Mutational analysis of a nanobody against a Mesorhizobium LysR family regulator

The surface covered by the nanobody lay on a LysR family transcriptional regulator from an unclassified Mesorhizobium. It was largely helical, with adjoining loops, and mixed aliphatic side chains with polar and charged ones.

The target sequence, possibly a single domain of the protein, was: MDYLPLNAIRAFEATARHLSFSAAGEELHVTHPAISHQIRRLEEWLGVALFQRDARKVRLTEAGLILQASASAALTELGATCRRIRRNAAQASLSVGCIPSIASRWLVPRLSDFTARHPEIAIGWLTPRPKIGSMTTTTS

The starting binder was: QVQLQESGGGLVQPGGSLRLSCAASGTSERLYRMGWYRQAPGKERELVASILYNGRAFYAESVEGRFTISRDNVKNTLYLQMNSLKPEDTAMYYCRDFLKDSWGQGTQVTVSS

Here is the predicted structure of the unmutated complex.
């Protein structure tokens, strides 16, 4: 597989989404010149321009529009996956840390609301069942 | 496979208005960028406007200020409001999804006195 210039693609995607090099730099915590450098390198690697030259406003070329759609889709999917992984790890750590003391003060009142709303679900675990403060509250 | 169906074209006098719609079906995935192209007889297809999922829009200079692109992400529908229409806007208008490179069959817009 060819080395995909992921840093440059991320710089491009943020710039294309904001239509602003400065706003992309703020989002990514890098300077405007660093963003511009990454995008120039990406254009050289692709062999085509992604932004229109000589435009008063930041404007994408057709290649830029195509790449932005793919880059946004891919980065959003990866971001969602990473957030799910982090959320699961955080919940595991919270459960271990709070079961002795927090379960009685924080979790039990939320369990009462959950069991009142879902009487058909049997919940069995260490103490009176948790109204899940985070995992079972869904409004869709 | 994304399926795109345009509607709303027709005949209008110069200075008039039309609103085009493009219904997208065949996917539950996010359509990150969609756009309108047009092709006049004997000319190449050209970008008119495009819109990102978050609502940020781009316009060709020839239509900026007169046309407004918008989208409804719940209905997966793309719109083009065309105001102050000119005879040079006469063309077949096509809807495009950039991610899957899908195109509709087009809707004719004719502006004549």
């Amino acid at each position: 597989m060819d080395y995909l210039p992921l840093n440059a693609i991320r710089a491009f995607e943020a710039t294309a989404r904001h239509l602003s090099f400065s706003a992309a730099g703020e989002e990514l915590h890098v300077t405007h010149p660093a963003i511009s450098h990454q995008i120039r390198r990406l254009e050289e690697w692709l062999g085509v321009a992604l932004f229109q030259r000589d435009a008063r406003k930041v404007r994408l070329t057709e290649a830029g529009l195509i790449l932005q759609a793919s880059a946004s889709a891919a980065l959003t999917e990866l971001g969602a996956t990473c957030r799910r992984i982090r959320r699961n790890a955080a919940q595991a750590s919270l459960s271990v840390g709070c079961i002795p003391s927090i379960a009685s003060r924080w979790l039990v009142p939320r369990l009462s609301d959950f069991t009142a709303r879902h009487p058909e679900i049997a919940i069995g675990w260490l103490t009176p069942r948790p109204k899940i403060g985070s995992m079972t509250t869904t409004t869709s | 496979q994304v399926q795109l169906q345009e509607s709303g074209g027709g005949l209008v006098q110069p200075g008039g208005s039309l609103r085009l719609s493009c219904a997208a079906s065949g996917t539950s995935e996010r359509l990150y960028r969609m756009g309108w192209y047009r092709q006049a007889p004997g000319k190449e297809r050209e970008l008119v406007a495009s819109i990102l999922y978050n609502g940020r829009a781009f316009y060709a200079e020839s239509v900026e200020g007169r046309f407004t692109i918008s989208r409804d992400n719940v209905k997966n529908t793309l719109y083009l409001q065309m105001n102050s229409l000119k005879p040079e806007d006469t063309a077949m208008y096509y809807c495009r999804d950039f991610l899957k490179d899908s195109w509709g069959q087009g809707t004719q817009v004719t502006v004549s006195s």

Residues are numbered sequentially along each chain, not by an antibody scheme. All structures and binding effects described here were computed, and none was measured. In each round, mutations were made to the working design, the best obtained up to that point.

1. With R96F and L99N in CDR3, the binder was predicted to bind more weakly. Both positions changed in polarity, but neither the starting design nor this variant could be placed reliably on the target, so no contact explained the result. The pair was discarded.

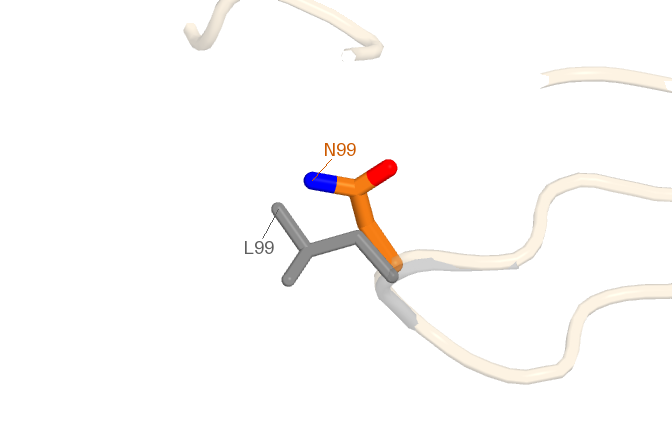
L99N is shown with the old binder laid onto the new pose, the old side chain gray and the new one orange; target residues, blue in the close-ups, were too distant to draw here. Here and below, any dashes link polar atoms that lie close in one sampled model; only those that persist from model to model count as bonds in the text.

2. L99K alone also gave weaker predicted binding and was dropped. A positive charge replaced a hydrophobic side chain in CDR3, but the binding mode remained undefined, leaving the cause unknown.

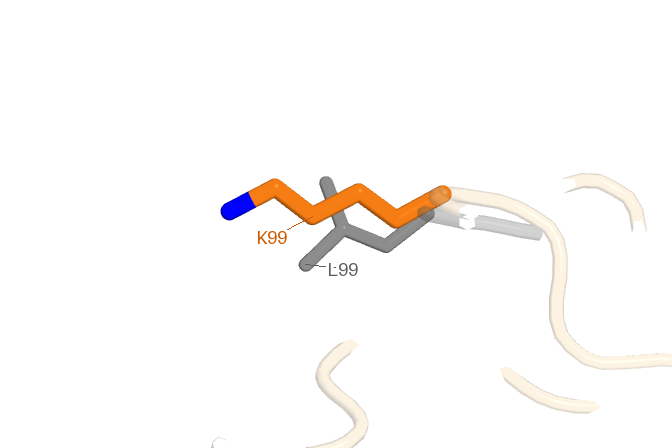
L99K is shown with the old binder laid onto the new pose and no target residue near enough to draw.

3. The modelled interface deteriorated with Y32L in CDR1. Exchanging the aromatic ring for a branched aliphatic group produced no dependable placement from which to read contacts, and tyrosine was retained.

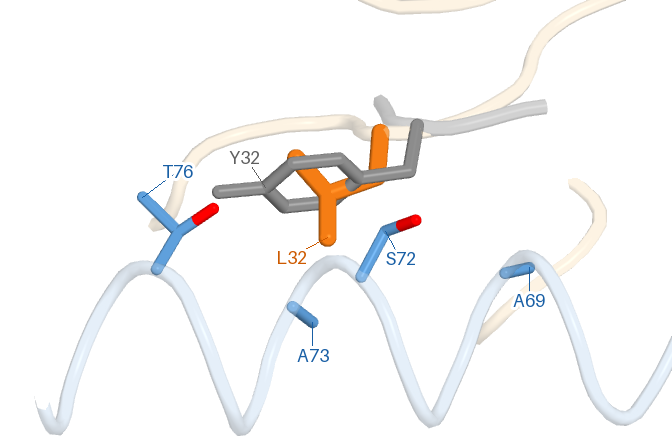
Y32L is shown beside target A69, S72, A73 and T76.

4. Y32H was likewise predicted to bind more weakly. Histidine offered a smaller, more polar ring, but the orientation of the binder stayed uncertain and the mutation was set aside.

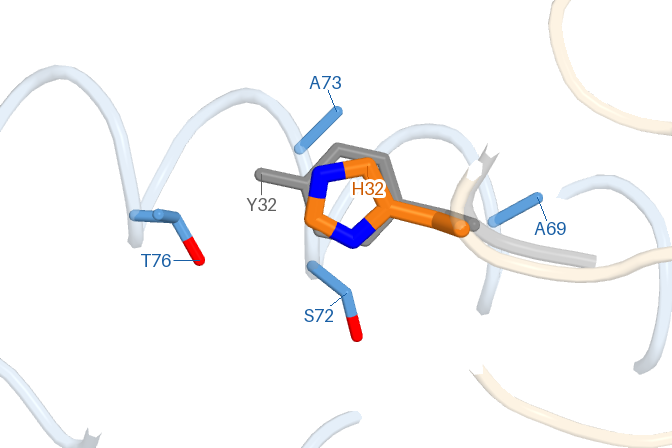
Y32H is shown with target A69, S72, A73 and T76.

5. Combining Y32A with N54S in CDR2 weakened predicted binding. Both side chains became smaller, and without a credible complex neither could be singled out. The starting sequence remained the working design.

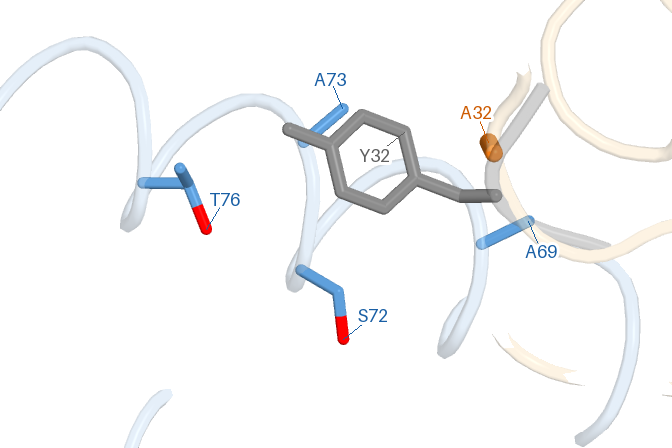
Y32A is shown near target A69, S72, A73 and T76.

6. With Y32P, the modelled interface improved. The binder now adopted a well-defined position, with P32 resting against target A69, S72 and A73. These small side chains leave a shallow helical surface suited to a compact ring. Since leucine, histidine and alanine (the last alongside N54S) had not helped, proline's restraint of the CDR1 backbone may have mattered more than size alone. Y32P was carried forward.

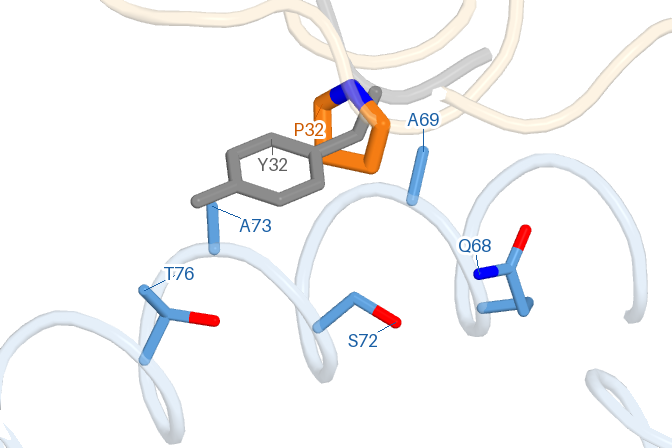
Y32P is shown with target Q68, A69, S72, A73 and T76.

7. The variant carrying R33V in CDR1 and R56N in CDR2 was predicted to bind far more tightly. Binder R33 had touched target L65 and hydrogen-bonded to Q68, whereas V33 lay against L65, Q68 and A69. Binder R56 had contacted target H18 and bonded to its backbone; N56 instead bonded to the backbone of R17 and leaned on L19. Elsewhere, binder S50 met target L65, binder N54 bonded to the target R17 backbone, and binder F58 reached target L60. Replacing the long arginines plausibly let the loops settle closer, although the separate contributions could not be resolved. Both mutations entered the working design.

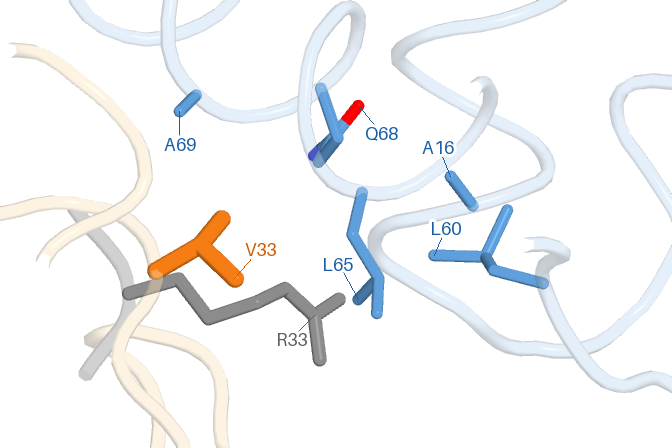
R33V is shown among target A16, L60, L65, Q68 and A69.

8. F58Q in CDR2 improved the modelled interface. Phenylalanine had simply rested against target L60, while glutamine kept that contact and added a hydrogen bond to the L60 backbone. An amide can satisfy exposed main-chain groups in a loop, as a phenyl ring cannot, which probably accounted for the gain. Binder R30 also came against target T76, while binder E64 lost its salt bridge to target R59. F58Q was kept.

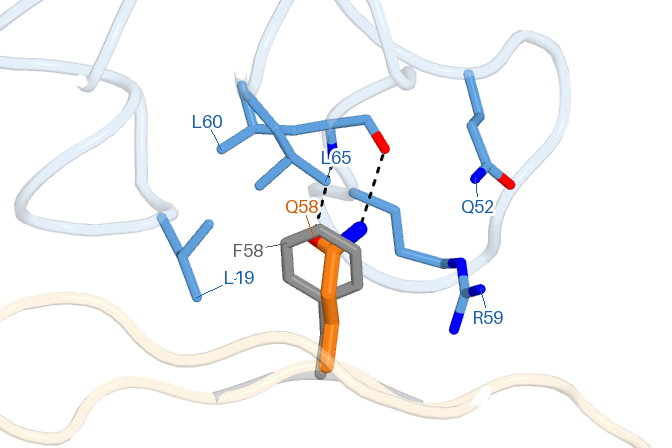
F58Q is shown with target L19, Q52, R59, L60 and L65.

9. Y59G in CDR2 together with F98R in CDR3 made the modelled interface deteriorate sharply. In the working design, the backbone of binder Y59 bonded to target R59, and binder F98 covered target L65 and I66. The variant could no longer be positioned reliably and was rejected. A charge over that hydrophobic patch, the flexibility of glycine, or both may have been responsible.

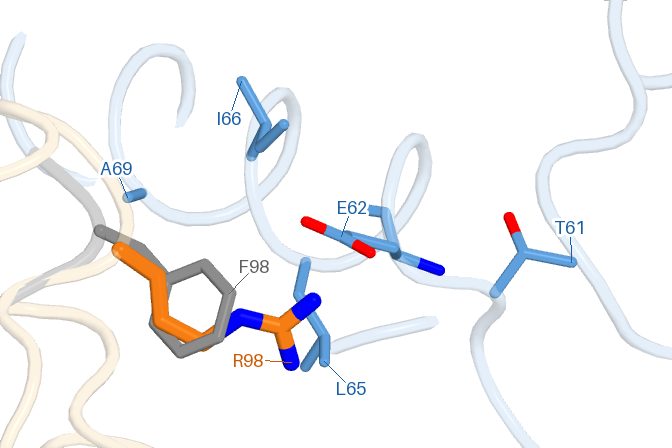
F98R is shown with the variant laid onto the earlier design's pose, near target T61, E62, L65, I66 and A69.

10. Y59F with L99F was predicted to bind far more weakly. Binder F59 preserved the backbone bond to target R59, but position 99 shifted from target A69 and A73 to I66 and A69. Binder P32 lost target S72 and A73, and binder R30 lost target T76, although binder E64 regained target R59. The bulkier ring at 99 may have pushed CDR1 away from the helix, but its effect was not isolated. Neither mutation was retained.

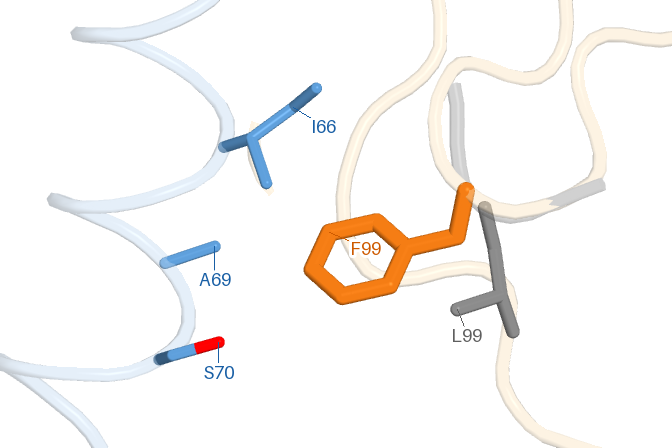
L99F is shown with the old binder laid onto the new pose, beside target I66, A69 and S70.

11. F98Y left predicted binding essentially unchanged. Tyrosine covered target L65 and I66 as phenylalanine had, suggesting that the ring did the work and the hydroxyl was merely tolerated. Binder R30 parted from target T76, and the working design kept F98.

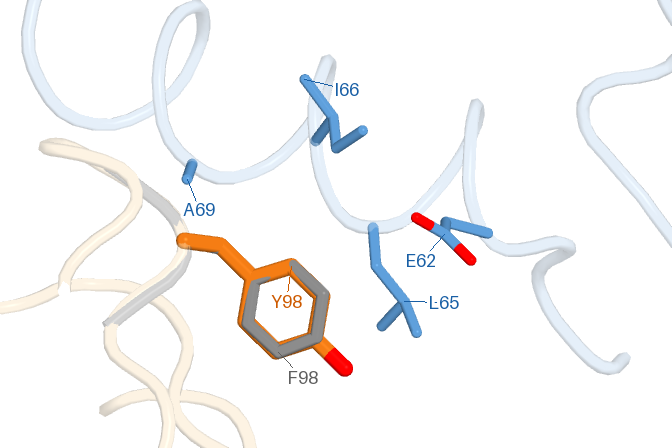
F98Y is shown with target E62, L65, I66 and A69.

12. The modelled interface deteriorated when Y59W was paired with L99T. Tryptophan maintained the backbone bond to target R59, but the shorter, more polar threonine only grazed target A69 and did not reach A73. Binder R30 lost target T76, while binder E64 paired with target R59. Reduced packing at 99 was a likely cause, though tryptophan may have contributed, and both mutations were dropped.

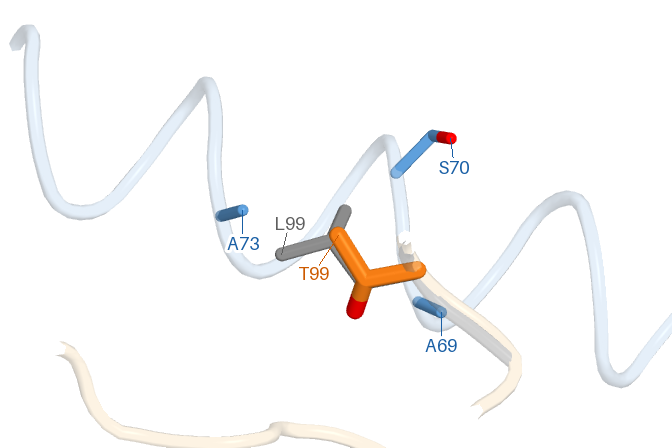
L99T is shown near target A69, S70 and A73.

13. Q58Y led to weaker predicted binding. Tyrosine spread across target R59, L60 and L65 but gave up the hydrogen bond to the L60 backbone, and binder R30 lost target T76. As with phenylalanine earlier, aromatic packing apparently could not substitute for the amide's bond, so Q58 stayed.

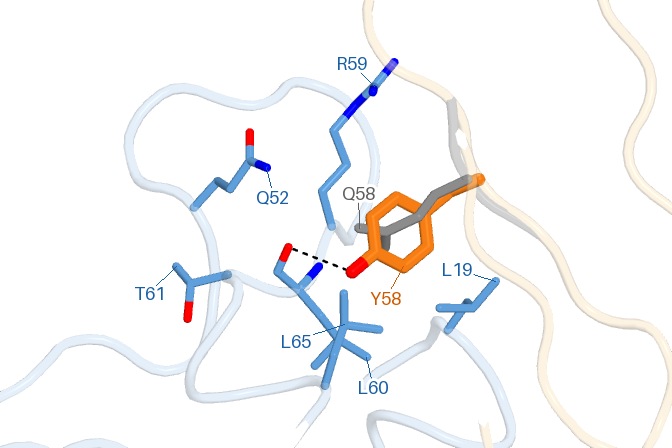
Q58Y is shown among target L19, Q52, R59, L60, T61 and L65.

14. L99R and K100R together made little difference to the modelled interface. Binder R99 lost target A69 but still touched A73, perhaps through the aliphatic part of its long side chain. Position 100 made no lasting contact as either residue. Binder R30 and P32 lost target T76 and A73, respectively, and the pair was not adopted.

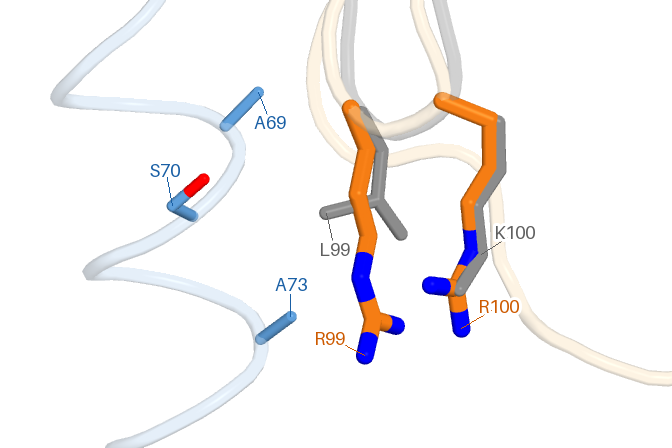
L99R and K100R are shown with target A69, S70 and A73.

15. L99V was predicted to bind more weakly and was discarded. Valine kept target A69 but fell short of A73, with no contacts altered elsewhere. Reaching A73 therefore seemed important: the phenylalanine and threonine variants had also lost it, whereas the neutral arginine variant had not. The earlier lysine and asparagine variants lacked a settled complex and could not test this idea.

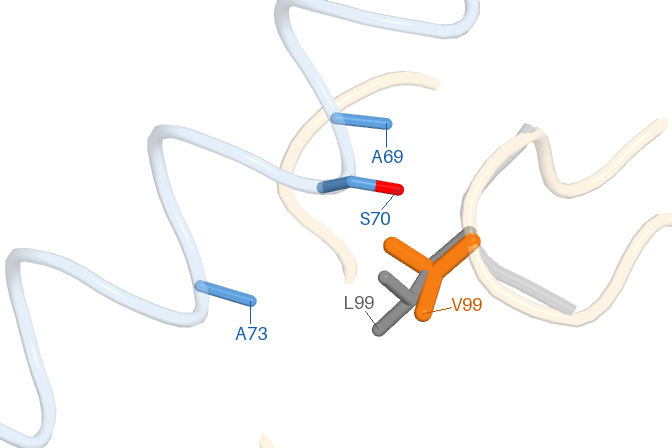
L99V is shown beside target A69, S70 and A73.

16. With Q58V, the modelled interface deteriorated. Valine touched target L19 and R59 instead of L60, and its side chain could form no hydrogen bond. The return of the salt bridge between binder E64 and target R59 apparently did not compensate, and glutamine was retained.

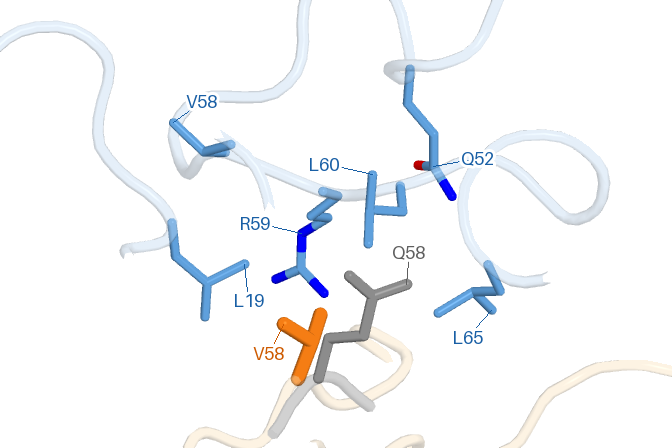
Q58V is shown with target L19, Q52, V58, R59, L60 and L65.

17. S50Y in CDR2 combined with R96Y in CDR3 weakened predicted binding. Binder Y50 added target L60 to the L65 contact made by serine, while binder Y96 forfeited arginine's salt bridge to target E62 and found no stable partner. Binder V33 lost target L65, and binder Q58 left target L60 to touch L19 and bond to the backbone of target V58. Crowding at 50 or the missing charge at 96 could each have been responsible, and the pair was rejected.

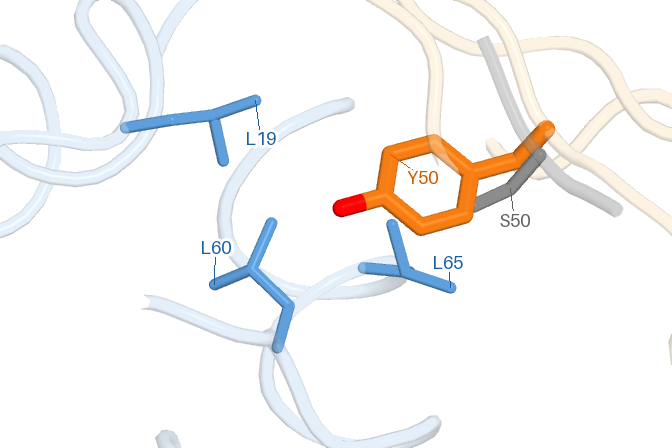
S50Y is shown near target L19, L60 and L65.

The best design overall was that of round 8, carrying Y32P, R33V, R56N and F58Q. It had a confidently modelled interface and was predicted to bind far more tightly than the starting nanobody.

Its sequence was: QVQLQESGGGLVQPGGSLRLSCAASGTSERLPVMGWYRQAPGKERELVASILYNGNAQYAESVEGRFTISRDNVKNTLYLQMNSLKPEDTAMYYCRDFLKDSWGQGTQVTVSS

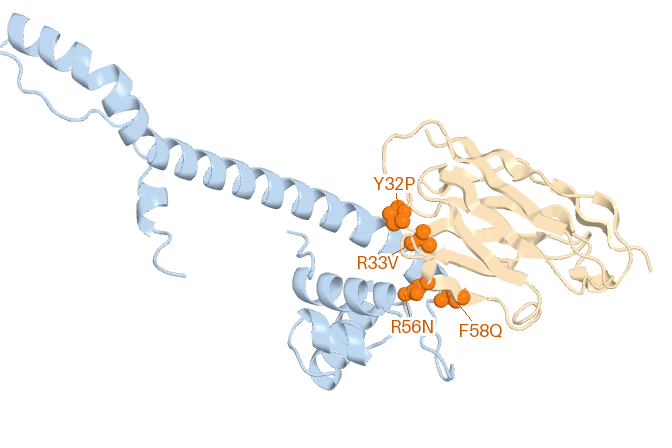
The whole final complex is shown with the target pale blue, the binder pale orange and the side chains that differ from the start as orange spheres.

Along the target helix from L65 to T76, the predictions favored close, largely nonpolar packing. The binder supplied proline at 32 against target A69, S72 and A73, valine at 33 against target L65, Q68 and A69, an aromatic ring at 98 over target L65 and I66, and leucine at 99, long enough to reach target A73. At the edges, binder R30 touched target T76, while binder R96 and framework Y37 engaged target E62 through a salt bridge and a hydrogen bond, respectively.

Beside that helix, the predictions favored amides able to bond to exposed backbone: binder N54 and N56 at target R17, and binder Q58 at target L60. Support for N56 and V33 came only as a pair. Binder S50, L52, Y59 and E64 completed the site at target L65, R17, R59 and K57, respectively. The models argued against aromatic residues or valine at 58 and short, branched residues at 99. From paired mutations, and thus less certainly, they also disfavored arginines at 33 and 56, glycine at 59 with arginine at 98, phenylalanines at 59 and 99, and tyrosines at 50 and 96.